Recognition of ycf53 by an antibody Fv

The target is ycf53, an uncharacterized protein from Cyanidium caldarium, and the binder is an antibody Fv of 227 residues. All structures and binding outcomes described here are computed rather than measured.

Target sequence: MNRIRFISLILNLDSCDSNIQEYSRLAYVHDLNKLMDENFVSLLLIILKLAKNSKRLQPTYHNVYLFNLLKSYALSEIDGYVLGHFSRGFVNTLMHYKNAQYETLESLLSANNFFEANKFTQQILLELAGEQSKQRNWMYFTDVHSINHQSVSDLNHLWELYSQGNFGFSIQKRIWISVNKNWKKFWKKIGWINSNSKWLKYPGEFMWAVNAPPGHLPLFNQLRGVYVLEFIFDYYL

Starting design: VH: QVQLVQSGAEVKKPGASVKVSCETSGYTFTTYGISWVRQAPGHGLEWMGLISAYFGDTNYAQKLQGRVTMTTDTSTSTAYMELRSLRSDDTAVYYCARDTFLSENDFDYWGQGTLVTVSS VL: DIQMTQSPSSVSASVGDRVTITCRASQGISSELAWFQHKPGKAPKLLIYSASSLQSGVPSRFSGSGSGTDFTLTISSLQPEDFATYYCQQYNRYPLTFGQGTRLEIK

Numbering runs sequentially along each chain and follows no antibody scheme. Binder residues are marked heavy or light, and all others belong to the target.

The starting design sits mostly on target loops. Heavy Thr31 lies against Trp138 and Arg224, while heavy Tyr54 and heavy Phe55 of CDR-H2 cover Trp187, Gln222, Gly225 and Val226. In CDR-H3, heavy Phe101 meets Trp199 and Leu223, and heavy Leu102 nestles among Tyr202, Phe206, Leu219, Phe220 and Asn221. Heavy Asp57, heavy Glu104 and heavy Asp106 form salt bridges with Lys184, Lys119 and Lys201, respectively. The light chain rests along the stretch from Leu200 to Glu205. Each variant is made from, and compared with, the best design so far, called the parent sequence.

Variant 1. If you make heavy S52Y in this binder, predicted binding to the target stays put. The small CDR-H2 serine only grazes Trp199 and Leu223, whereas tyrosine lies against both. Contacts shift elsewhere, however, and light Tyr94 loses its backbone hydrogen bond to Glu205, so gains and losses may cancel. The parent sequence is kept.

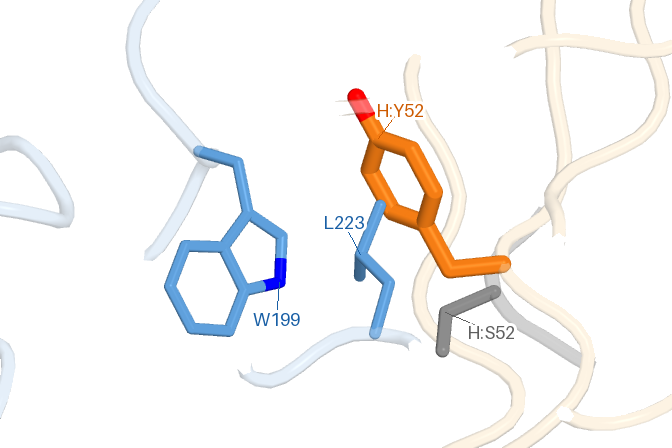
Heavy S52Y beside target Trp199 and Leu223, with the old side chain in gray, the new one in orange and target residues in blue. Here and below, any dashes link polar atoms that lie close in one sampled model; the text goes by what most predictions agree on, which may be fewer bonds.

Variant 2. For this binder, heavy L50W is predicted to help binding greatly. The CDR-H2 leucine has no lasting contact with the target, but tryptophan reaches Trp199. The broad indole probably fills space that leucine leaves open, which appears to outweigh the lost contact between heavy Leu102 and Phe206. The mutation is carried forward.

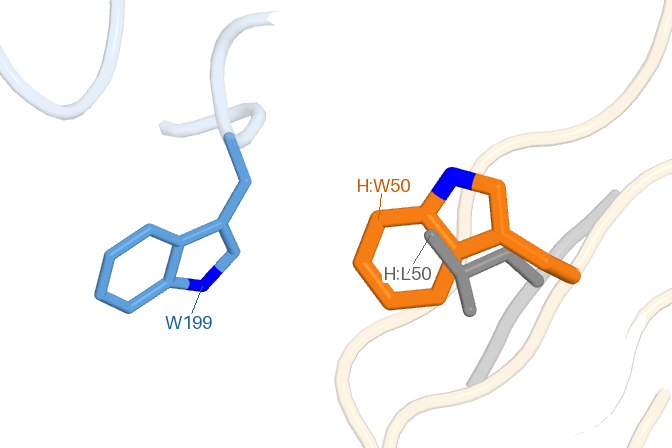
Heavy L50W beside target Trp199.

Variant 3. In the modelled complex, the heavy F101V variant binds about as favorably as the parent sequence. The CDR-H3 phenylalanine now rests only on Leu223, a contact that the smaller valine preserves. Heavy Thr100 gains hydrogen bonds to Asn221 and Arg224, while some packing disappears elsewhere, including that of heavy Leu102 on Leu219. The phenyl ring seems replaceable in this setting, but the mutation is not kept.

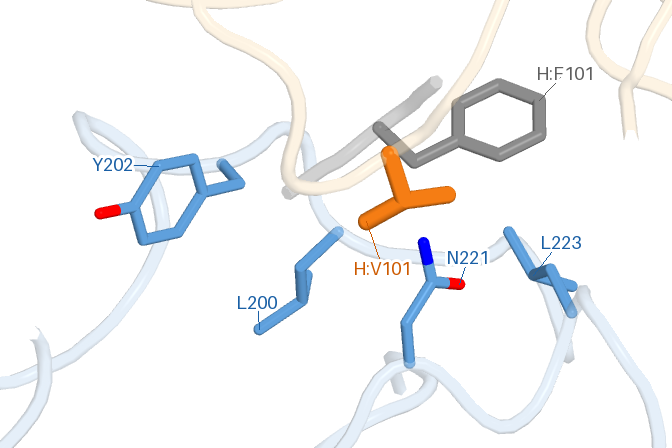
Heavy F101V among target Leu200, Tyr202, Asn221 and Leu223.

Variant 4. If you make heavy T100E, computed binding stays about level. This CDR-H3 position trades a backbone hydrogen bond to Asn221 for packing and a salt bridge with Arg224. The charges are complementary, but the cost of stripping water from them may absorb the benefit. The parent sequence stands.

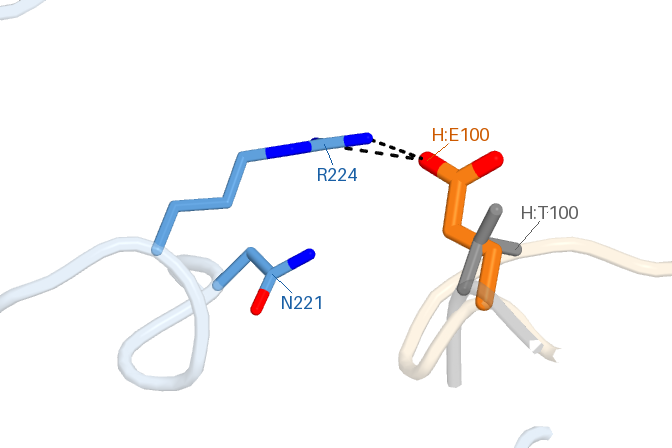
Heavy T100E beside target Asn221 and Arg224.

Variant 5. For this binder, heavy F101L together with heavy L102T is predicted to hinder binding severely. In the parent sequence, these CDR-H3 residues cover Leu223, Tyr202, Leu219, Phe220 and Asn221. The variant cannot be placed reliably, so its contacts are unknown. A short, polar threonine plausibly suits the largely hydrophobic surroundings of heavy Leu102 poorly, although neither mutation is tested alone. Both are discarded.

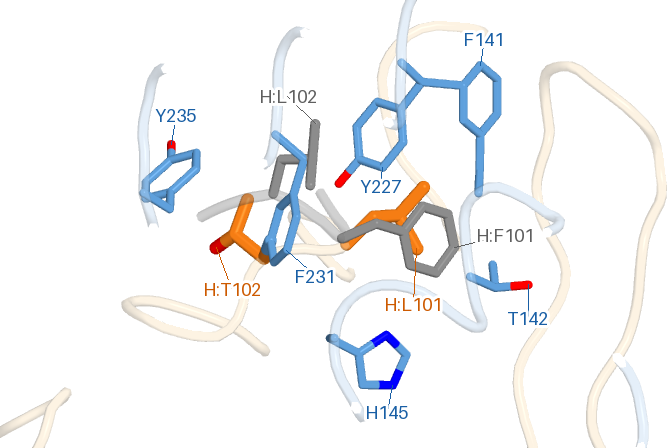
Heavy F101L and L102T, with the old binder laid onto the new pose, near target Phe141, Thr142, His145, Tyr227, Phe231 and Tyr235.

Variant 6. In the modelled complex, the variant with heavy T31V and heavy F101W binds more favorably than the parent sequence. The CDR-H1 valine keeps threonine's contacts with Trp138 and Arg224, including the backbone hydrogen bond. Heavy Trp101 extends beyond Leu223 to Trp192, Trp199, Phe206 and Asn221, and donates a hydrogen bond to the Leu200 backbone, which a phenyl ring cannot do. These contacts suggest a better-filled aromatic pocket, though the gain can be assigned only to the pair. Both mutations are carried forward.

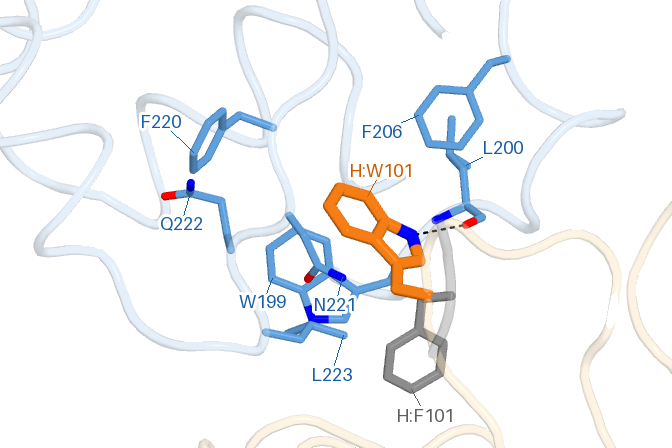
Heavy F101W among target Trp199, Leu200, Phe206, Asn221 and Leu223.

Variant 7. If you make heavy T100Q and light E32L, predicted binding hardly moves. Glutamine forms a hydrogen bond with Arg224, which threonine only brushes. In CDR-L1, leucine keeps glutamate's contact with Pro203 but gives up its hydrogen bond to the Gly204 backbone. One polar contact may simply offset the other, and neither mutation is kept.

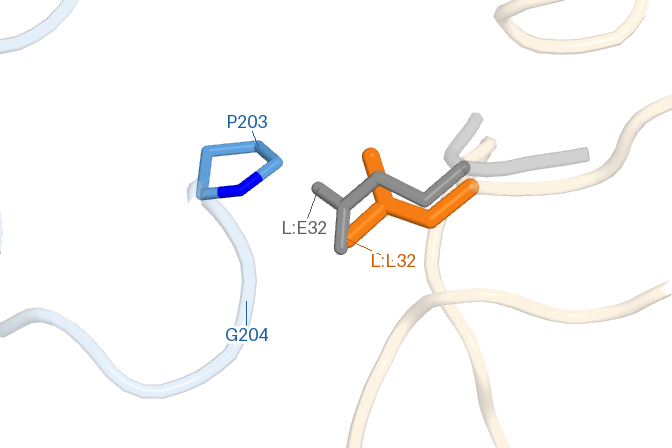
Light E32L beside target Pro203 and Gly204.

Variant 8. For this binder, heavy V31T with heavy E104M sharply hinders predicted binding. In the parent sequence, heavy Val31 meets Trp138 and Arg224, while heavy Glu104 of CDR-H3 pairs with Lys119 and leans on Tyr202. No dependable arrangement emerges for the variant. Since heavy Thr31 makes the same contacts as valine in earlier designs, the lost charge is the likelier cause, though this pair cannot establish it. The parent sequence is retained.

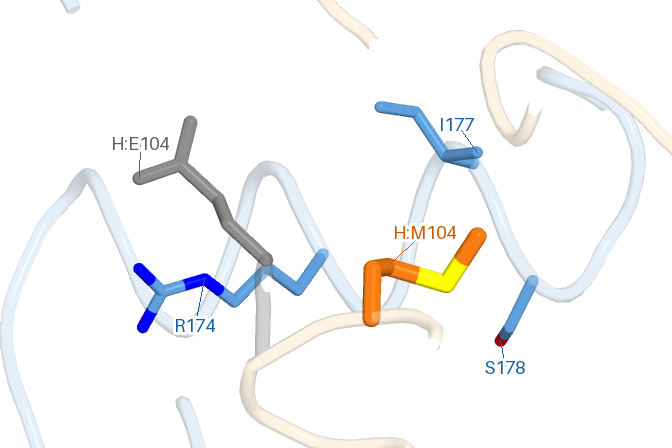
Heavy E104M, with the old binder laid onto the new pose, near target Arg174, Ile177 and Ser178.

Variant 9. In the modelled complex, the heavy E104F variant binds far less favorably than the parent sequence. Its position on the target is again uncertain, and this time a single mutation is responsible. Phenylalanine, like methionine, offers hydrophobic surface but cannot form the salt bridge with Lys119, which suggests that the carboxylate helps anchor the loop. The glutamate stays.

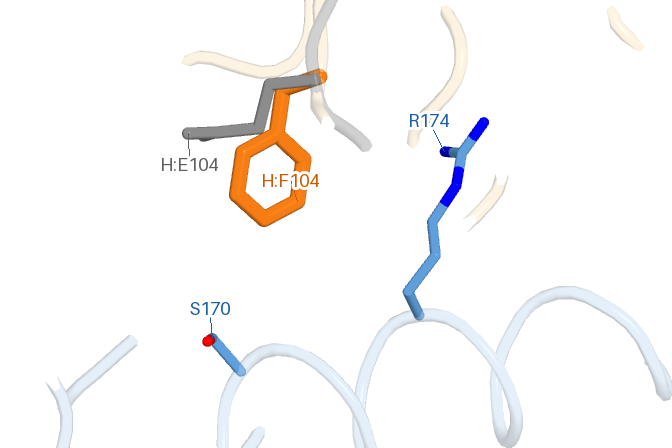
Heavy E104F, with the old binder laid onto the new pose, near target Ser170 and Arg174.

Variant 10. If you make heavy T100D and heavy W101L, predicted binding falls steeply. The threonine being replaced has little contact with the target, whereas the tryptophan fills the aromatic pocket and bonds to the Leu200 backbone. Losing the indole is a plausible cause, but the aspartate may contribute, and there is no trustworthy structure to inspect. Both mutations are dropped.

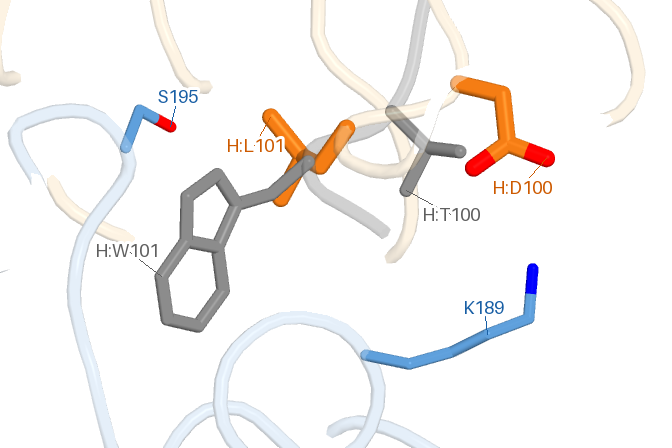
Heavy W101L and T100D, with the old binder laid onto the new pose, near target Lys189 and Ser195.

Variant 11. For this binder, heavy D57I with light N92H is expected to hinder binding greatly. In the parent sequence, heavy Asp57 of CDR-H2 touches Trp199 and forms a hydrogen bond with it, whereas isoleucine keeps only the packing. In CDR-L3, histidine settles against Gly204, which asparagine merely skims. Heavy Phe55 shifts its contacts, and heavy Val31 loses its backbone hydrogen bond to Arg224. The new packing apparently fails to repay the lost hydrogen bonds, though the mutations cannot be judged separately. Neither is kept.

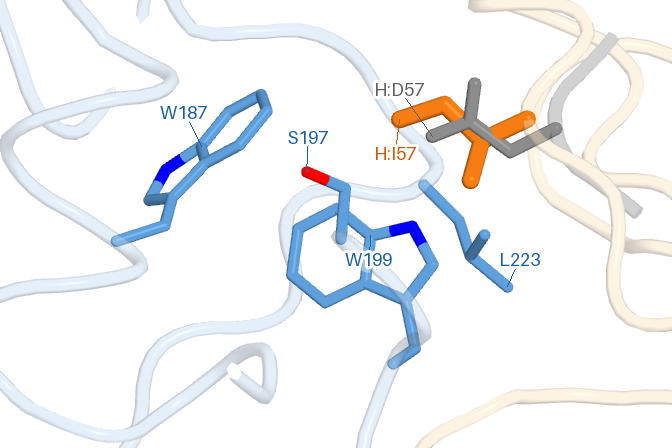
Heavy D57I among target Trp187, Ser197, Trp199 and Leu223.

Variant 12. In the modelled complex, the variant with heavy T100E and light E32W binds slightly more favorably than the parent sequence. Heavy Glu100 replaces threonine's glancing contacts with a hydrogen bond to Asn221 and a salt bridge to Arg224. Light Trp32 gives up the hydrogen bond to Gly204 but spreads across Phe115, Pro203 and Gly204. Heavy T100E alone is neutral in an earlier parent sequence, so the small gain could reflect the tryptophan, the changed surroundings or the combination. Both mutations are carried forward.

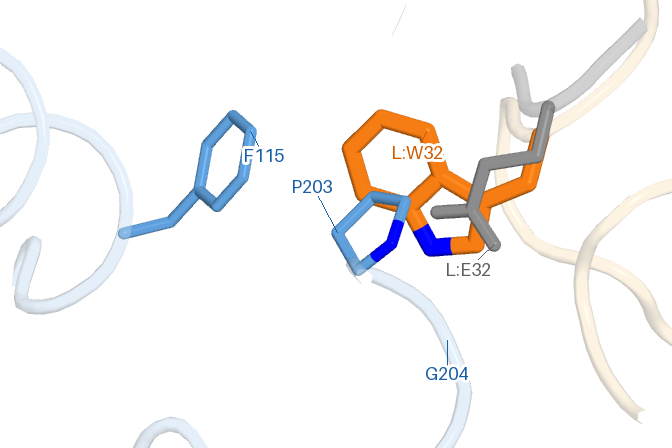
Light E32W beside target Phe115, Pro203 and Gly204.

Variant 13. If you make heavy Y54E and heavy S103Y, predicted binding goes down. Heavy Tyr54 lies along Leu223, Arg224 and Gly225, whereas glutamate scarcely reaches Leu223. In CDR-H3, heavy Ser103 only grazes Tyr202, and its replacement forms hydrogen bonds with Asn137. These bonds seem insufficient to offset the lost aromatic packing, which also includes that of heavy Trp50 on Trp199 and heavy Phe55 on Trp187. The parent sequence stands.

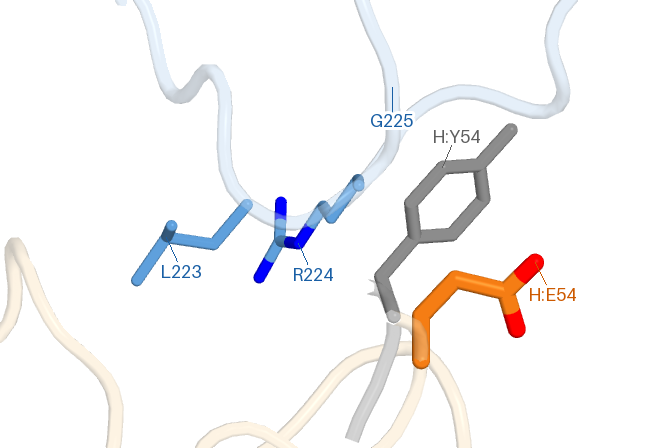
Heavy Y54E beside target Leu223, Arg224 and Gly225.

Variant 14. For this binder, light W32V is predicted to be roughly binding-neutral. Valine keeps the contact with Pro203 but lets go of Phe115 and Gly204, while light Tyr91 and light Asn92 gain hydrogen bonds to Lys201 and Gly204, respectively. The large ring appears dispensable, perhaps because these neighbors compensate. The mutation is not adopted.

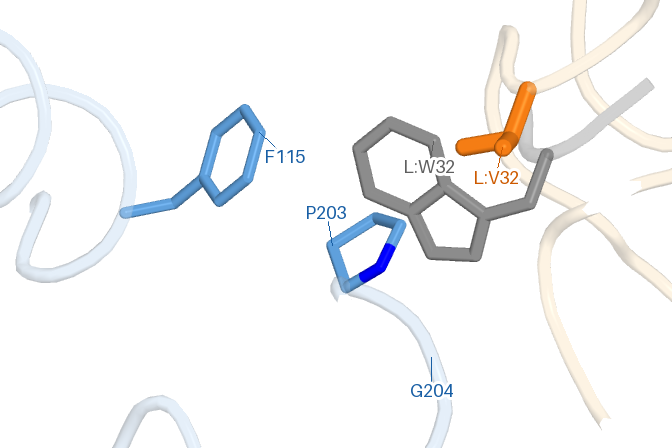
Light W32V beside target Phe115, Pro203 and Gly204.

The best design of the series is variant 12, which differs from the start by heavy T31V, L50W, T100E and F101W and by light E32W. Its interface is modelled with confidence, and its predicted binding is far better than that of the starting design.

Final design: VH: QVQLVQSGAEVKKPGASVKVSCETSGYTFTVYGISWVRQAPGHGLEWMGWISAYFGDTNYAQKLQGRVTMTTDTSTSTAYMELRSLRSDDTAVYYCARDEWLSENDFDYWGQGTLVTVSS VL: DIQMTQSPSSVSASVGDRVTITCRASQGISSWLAWFQHKPGKAPKLLIYSASSLQSGVPSRFSGSGSGTDFTLTISSLQPEDFATYYCQQYNRYPLTFGQGTRLEIK

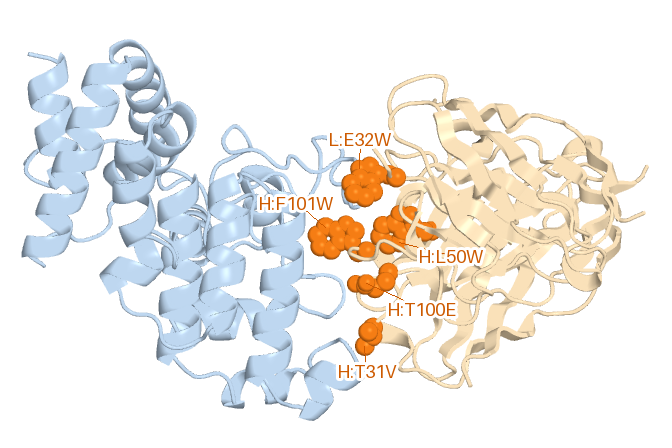
The whole final complex, with the target in pale blue, the binder in pale orange and side chains that differ from the start as orange spheres.

The predictions favor a binder that covers the hydrophobic surface around target Trp199 and Leu223 with large aromatic side chains. Heavy Trp50 has the clearest support, and heavy Trp101 makes extensive contacts as part of a favorable pair. Around them, the preferred designs keep hydrophobic heavy Leu102, aromatic heavy Tyr54 and hydrogen-bonding heavy Asp57, although the evidence for each comes from paired mutations. They also keep the negative charge of heavy Glu104 opposite target Lys119.

Heavy position 100 is more permissive, accepting threonine, glutamine or glutamate, and light position 32 accepts varied side chains that all touch target Pro203. Extra bulk at heavy position 52 brings no predicted gain. Above all, the predictions argue against replacing the acids at heavy positions 104 and 57 with hydrophobic residues, or shrinking heavy Trp101 and heavy Leu102 at the center of the interface.